Client: What are the target and the starting binder?

Consultant: The target is a bacterial ferric uptake regulation protein: MSSQKKQYIETLNQYLSTKGLKKTHQRDVICNIFFAPPHRHYRIEDILEKSRKEDSTISYATVYRTLMLLVEAGLATQRHFGKGQSLFESVASHHHDHLICTQCGVIIEFENDAIEKLQESVAKKHNFKLTNHKMELYGLCHKCK

The starting design is a 79-residue minibinder: QKIKLSDFELKVKFMELADIVLHEYGISREEFEKLLSKKYKKIKDKIFQKIMDAFSNPNKYDDEEFDKLFDKFVKELLQ

Structure prediction before any mutation:
Amino acid sequence: MSSQKKQYIETLNQYLSTKGLKKTHQRDVICNIFFAPPHRHYRIEDILEKSRKEDSTISYATVYRTLMLLVEAGLATQRHFGKGQSLFESVASHHHDHLICTQCGVIIEFENDAIEKLQESVAKKHNFKLTNHKMELYGLCHKCK
Amino acid sequence: QKIKLSDFELKVKFMELADIVLHEYGISREEFEKLLSKKYKKIKDKIFQKIMDAFSNPNKYDDEEFDKLFDKFVKELLQ
């Protein structure tokens, strides 16, 4: 767990080096929080609150930019829900797919082996080697249907 | 090189910009949209393109460069 977190932070720092960007303390604080278990979906505000306990000078913009660098480096995904709120999730998390309520925004995470087998079957039929997938199913949850 | 964004990508980046403005300066999204539409012509050709470039290319600007650019953008907006 801490070895995996260290590995992701190293990957980001290598990526930044290729772009001429320096490692910063504030970015390390943010990444330690983002990759720490338990895995969850983070709003920028969630990361900001936690990171400011370590360094009160961390700004919203610094958190946003760090998370976007993680997305660009392939270490995080960004999703937009409702009126522009972003959720960020580490690619290191368990494979899971999402049911998303279009009315209240609740997210239900799931895994289904049969769906995965069908995805492999489709890829095989088209002579693809699958390396990853993301699936989001939009609808209405129990409370909103 | 100037980056061309689809209408969807532009809307997403605008919403991200508005969130930063809200949290850093306390300006609501509605107020920000008003200010931007009033100042749109003045800002669009110079600073707005730079700020949108920085949002689309986070690896191109370090934090100090971004903060200076963002502060300049907000000053232009509030002028």

Client: Where do they meet?

Consultant: The binder's first helix lies against target Tyr60, Tyr64, Gln78 and His80. Its third and fourth helices and the loop between them meet target Tyr64, Arg65, Met68, Leu69 and Glu72, reaching as far as Tyr15, Lys19 and Arg27. All structures and outcomes here are computed, with no affinity measurements behind them. Each variant is compared with the reference, the best design so far.

Client: Binder Phe55, in the third helix, rests against target Tyr64. What does Phe55Lys do?

Consultant: Predicted affinity decreases sharply, and the variant has no reliable placement on the target. A charged side chain is probably a poor substitute for a nonpolar ring beside that tyrosine.

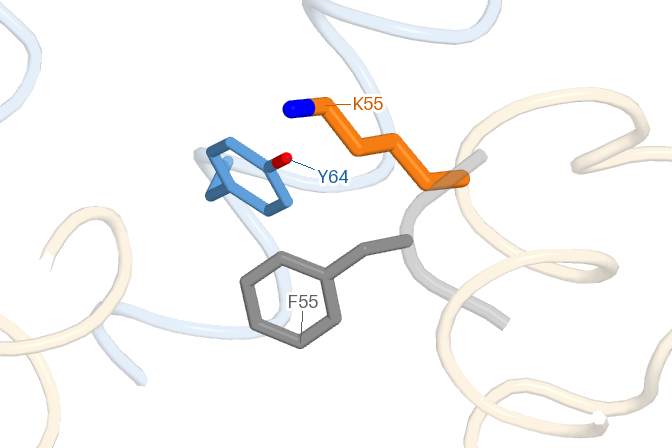
Phe55Lys is overlaid on the earlier design's pose near target Tyr64, with the old side chain gray, the new one orange and target residues blue. The close-ups each come from a single predicted structure, whose polar contacts are dashed; the description keeps to bonds found in a majority of the models.

Client: In the binder's loop, Asn59 hydrogen-bonds to target Tyr15 and Glu72 and leans on Lys19 and Glu72. How does Asn59Ser fare?

Consultant: The modelled interaction gets much stronger, and this variant becomes the reference. Ser59 gives up Tyr15, stays against Lys19, and hydrogen-bonds to Glu72 through both side chain and backbone. The shorter residue may let the loop settle more closely around that carboxylate.

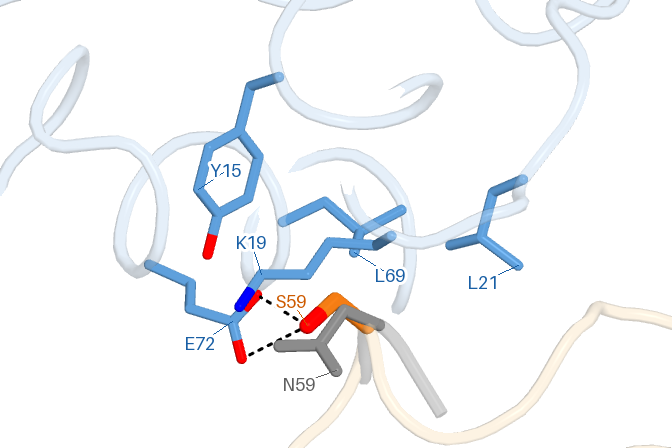
Asn59Ser is shown with target Tyr15, Lys19, Leu21, Leu69 and Glu72.

Client: What about Ser37Ala, in the binder's second helix, where the serine has no lasting contact with the target?

Consultant: It is predicted to be harmless, with no gain, so the reference stays. Alanine is also clear of the target, which presumably explains the indifference.

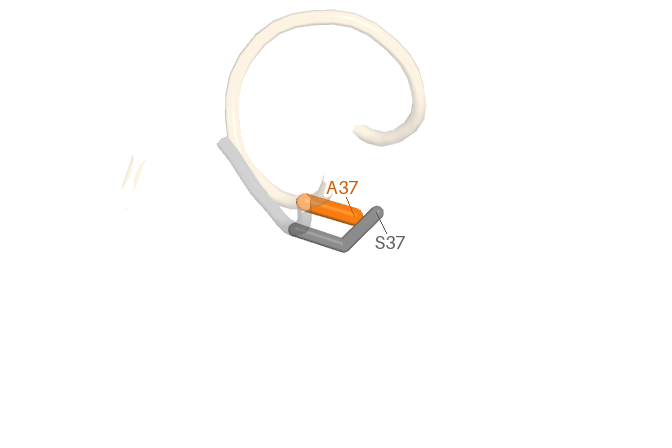
Ser37Ala is shown with no target residue close enough to draw.

Client: Binder Tyr61, in the loop, makes a backbone hydrogen bond to target Arg65. What happens with Tyr61Glu?

Consultant: The variant is far inferior by the score. Glu61 keeps that bond, and binder Pro58 gains a backbone bond to Arg65, while Ser59 loses its backbone bond to target Glu72. These shifts hardly explain so large a drop. Perhaps the tyrosine ring supports the loop's shape in a way that glutamate cannot.

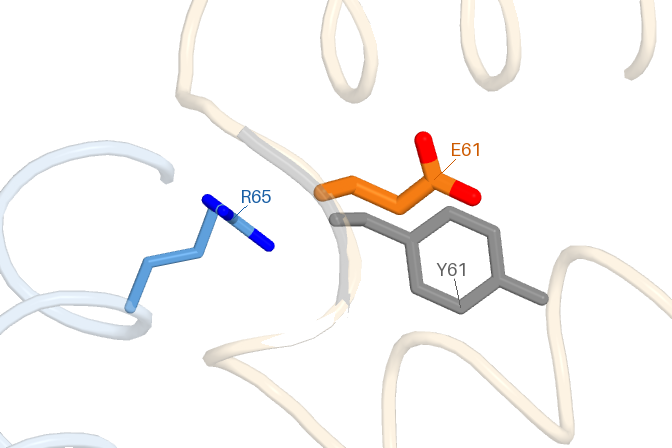
Tyr61Glu is shown with target Arg65.

Client: Asp19, in the binder's first helix, lies against target Tyr60. Does Asp19Asn matter?

Consultant: Predicted affinity is essentially unchanged, and the mutation is not kept. Asn19 meets Tyr60 too, suggesting that this contact does not depend on the negative charge.

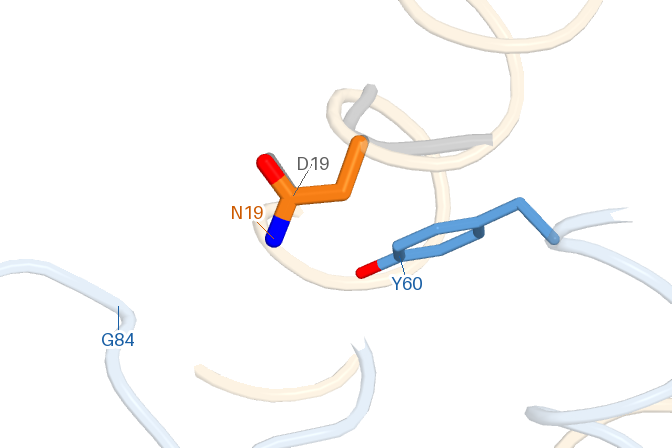
Asp19Asn is shown with target Tyr60 and Gly84.

Client: And Asp62Thr? That binder loop aspartate only grazes target Leu21 and Arg65 in the reference.

Consultant: By the score it is level with the reference, which stands. Thr62 sits against Leu21, plausibly helped by its methyl group. Binder Ile20 also reaches target Ala61, and Pro58 makes a backbone bond to Arg65. Added contacts evidently need not add up to a better prediction.

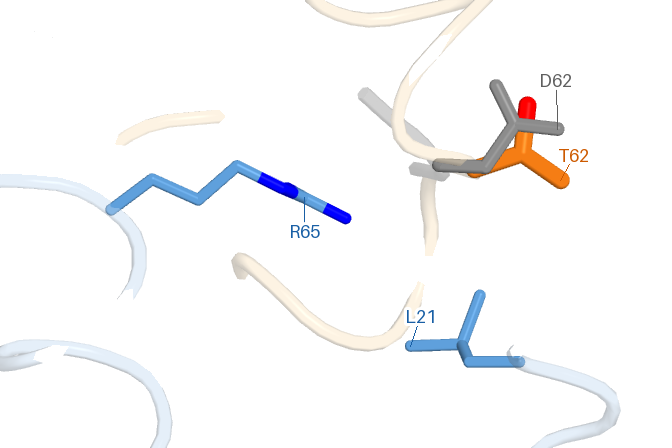
Asp62Thr is shown with target Leu21 and Arg65.

Client: Binder Asn57, also in the loop, brushes target Glu72. What comes of Asn57Arg?

Consultant: The modelled interaction holds steady, so Asn57 stays. Opposite charges could attract, but Arg57 only skims Glu72 and forms no salt bridge. It may be poorly positioned to use its charge.

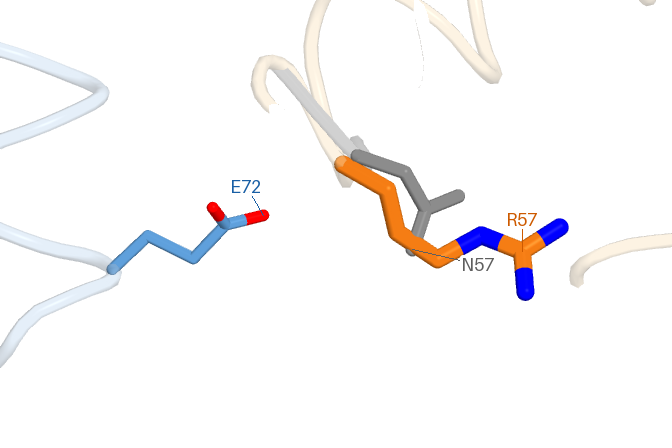
Asn57Arg is shown with target Glu72.

Client: Val12, in the binder's first helix, sits against His80 on a target strand. How does Val12Ile compare?

Consultant: It is predicted to be neutral and is not adopted. Ile12 keeps the His80 contact, so either branched nonpolar side chain seems adequate.

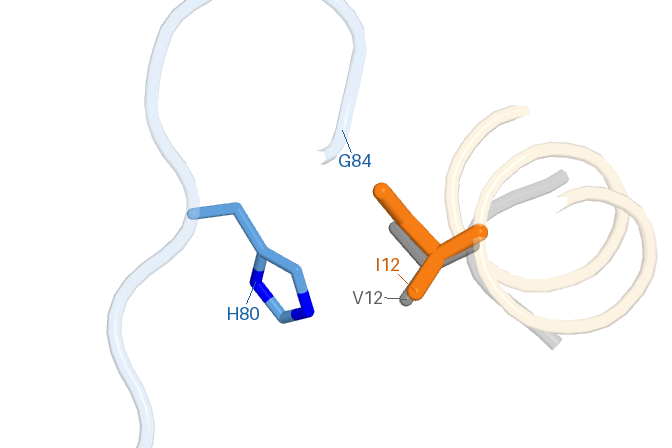
Val12Ile is shown with target His80 and Gly84.

Client: Further along that helix, Met15 makes only glancing contact with target Lys83 in the reference. What does Met15Gly do?

Consultant: Predicted affinity hardly moves, and the reference remains. Gly15 has no persistent target contact, which suggests that the methionine contributes little to the interface.

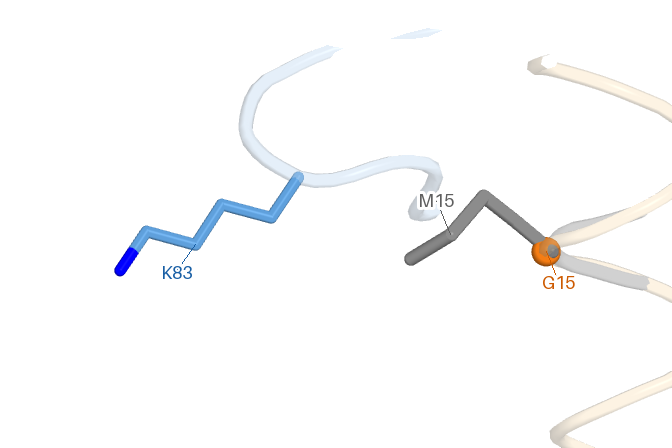
Met15Gly is shown with target Lys83.

Client: And Met15Gln, replacing that same methionine beside target Lys83?

Consultant: It is neither superior nor inferior by the score, and is not kept. Gln15 lies against target Gly84. With methionine, glycine and glutamine faring alike, the position looks permissive.

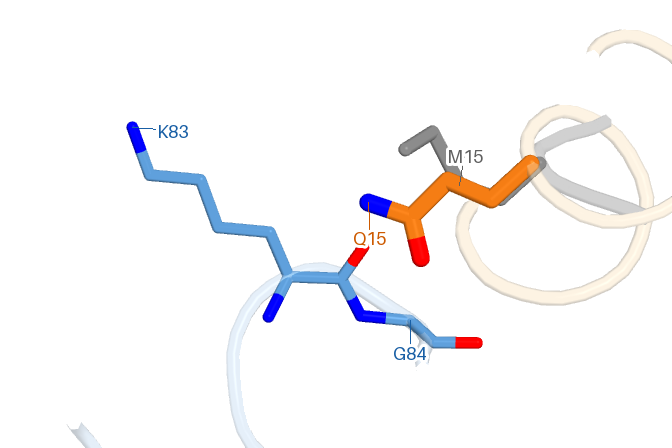
Met15Gln is shown with target Lys83 and Gly84.

Client: Binder Phe8, early in the first helix, just reaches target His80. What about Phe8Ser?

Consultant: The mutation is predicted to be harmless but no help, so Phe8 stays. Ser8 has no regular contact with the target, implying that the ring's light touch matters little in this reference.

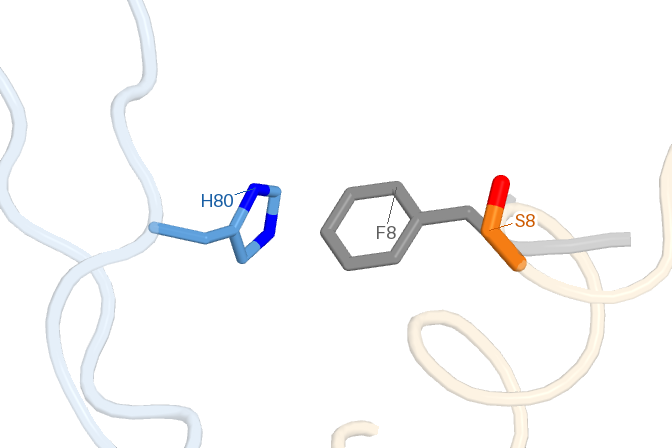
Phe8Ser is shown with target His80.

Client: Phe66, in the binder's fourth helix, is pressed against target Arg65. How does Phe66Arg do?

Consultant: The modelled interaction gets far weaker, and no dependable bound arrangement emerges. An aromatic ring can lie favorably along an arginine side chain, whereas another arginine probably brings repulsion. Losing the ring might also disturb the binder's own packing.

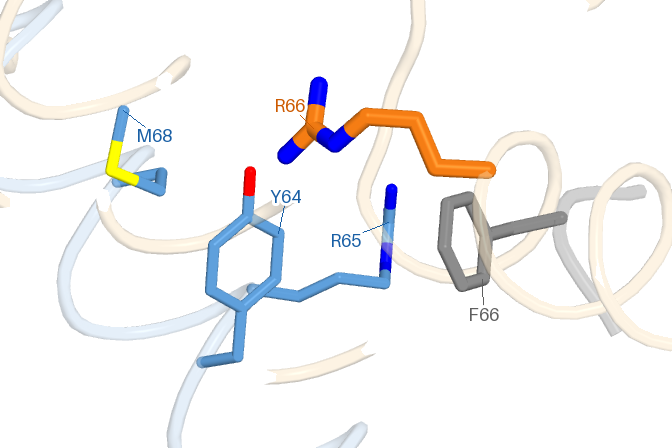
Phe66Arg is overlaid on the earlier design's pose near target Tyr64, Arg65 and Met68.

Client: Lys13, in the binder's first helix, grazes target Met68. What is the effect of Lys13Arg?

Consultant: Predicted affinity stays about the same, and so does the reference. Arg13 comes near target Tyr64, Met68 and Gln78, but probably too loosely to matter.

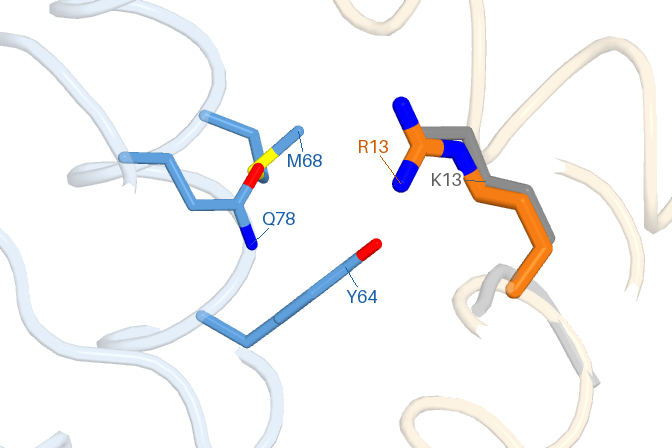
Lys13Arg is shown with target Tyr64, Met68 and Gln78.

Client: Back at binder Phe55, which rests on target Tyr64, what does Phe55Met give?

Consultant: Predicted affinity increases, and the variant becomes the reference, carrying Ser59 with it. Met55 itself only brushes target Tyr64 and Met68. Elsewhere, binder Phe66 now lies against Tyr64, Phe8 settles onto target His80, and Pro58 makes a backbone bond to target Arg65. A flexible nonpolar chain may let its neighbors fit better. Lysine is flexible too, so being uncharged is probably essential to the benefit.

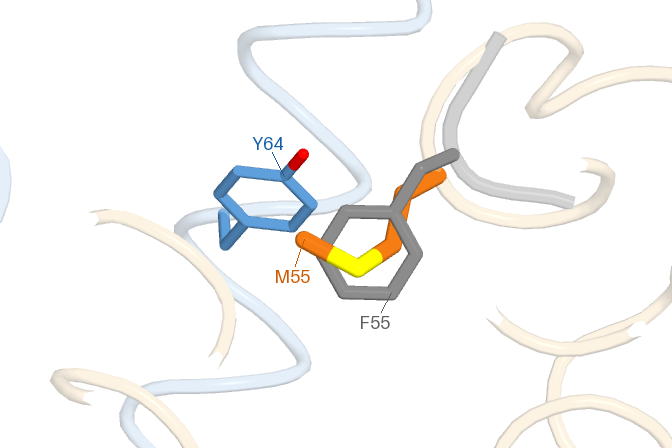
Phe55Met is shown with target Tyr64.

Client: In this reference, binder Val12 still meets target His80. How does Val12Ile fare here?

Consultant: The modelled interaction is about as strong as before, so valine remains. Ile12 touches both His80 and target Gly84, but the added reach appears to be worth little.

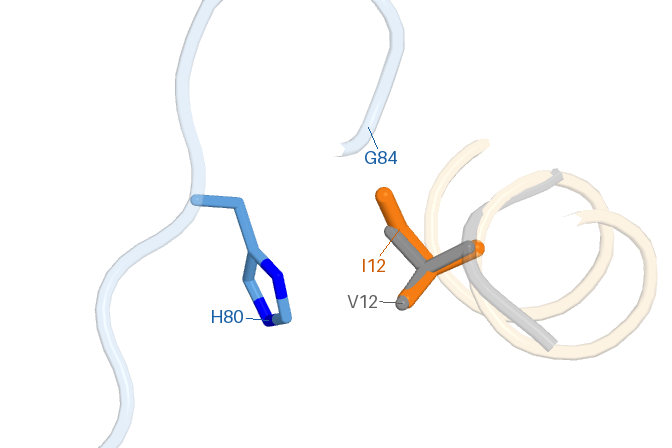
Val12Ile is shown in the Met55 design with target His80 and Gly84.

Client: And Asp19Asn on this background, where binder Asp19 still lies against target Tyr60?

Consultant: It is again predicted to be neutral and is left out. Asn19 preserves the Tyr60 contact, further suggesting that the charge is dispensable.

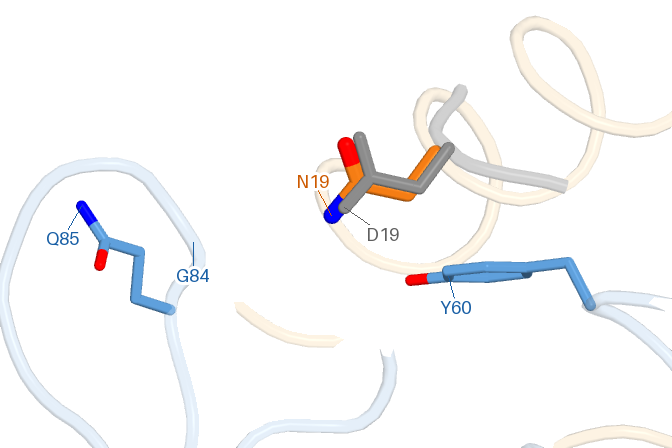
Asp19Asn is shown in the Met55 design with target Tyr60, Gly84 and Gln85.

Client: Which design comes out best overall?

Consultant: Phe55Met/Asn59Ser, which is far superior to the start by the score and has a confidently predicted interface. Its sequence is: QKIKLSDFELKVKFMELADIVLHEYGISREEFEKLLSKKYKKIKDKIFQKIMDAMSNPSKYDDEEFDKLFDKFVKELLQ

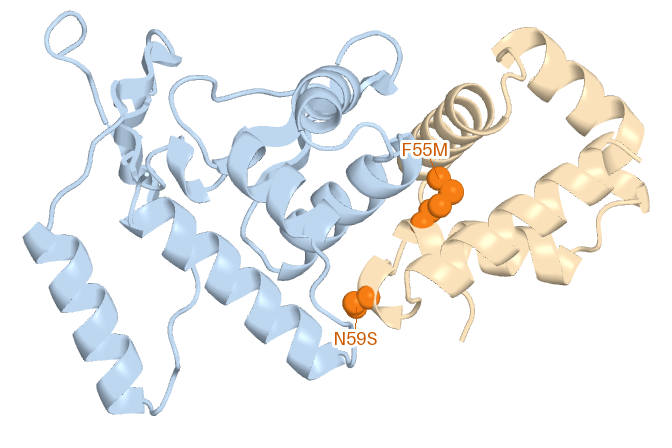
The final complex is shown with the target pale blue, the binder pale orange and the side chains that differ from the start as orange spheres.

Client: So what does this target want from a binder?

Consultant: The predictions favor uncharged, nonpolar side chains around target Tyr64 and Arg65: methionine over phenylalanine at binder position 55, and phenylalanine at 66. In the loop they favor a small hydrogen-bonding serine at 59, facing target Glu72, and keeping Tyr61.

Other interface residues are never varied, so their roles rest on modelled contacts alone. Binder Glu16 hydrogen-bonds to target Tyr64 and Gln78, and Glu24 to the backbone of Tyr60 and Ala61. Binder Ile20 and His23 cover target Tyr60, with Ile20 also on Tyr64. Binder Pro58 fits against target Met68, Leu69 and Glu72, and Asp63 forms salt bridges with target Arg27 and Arg65.

Binder positions 8, 12, 13, 15, 19, 37, 57 and 62 tolerate the substitutions tried, with no clear gain. What the predictions say to avoid is trading the aromatic residues at 55, 61 and 66 for charged ones, as Lys55, Glu61 and Arg66 are each predicted to be very harmful.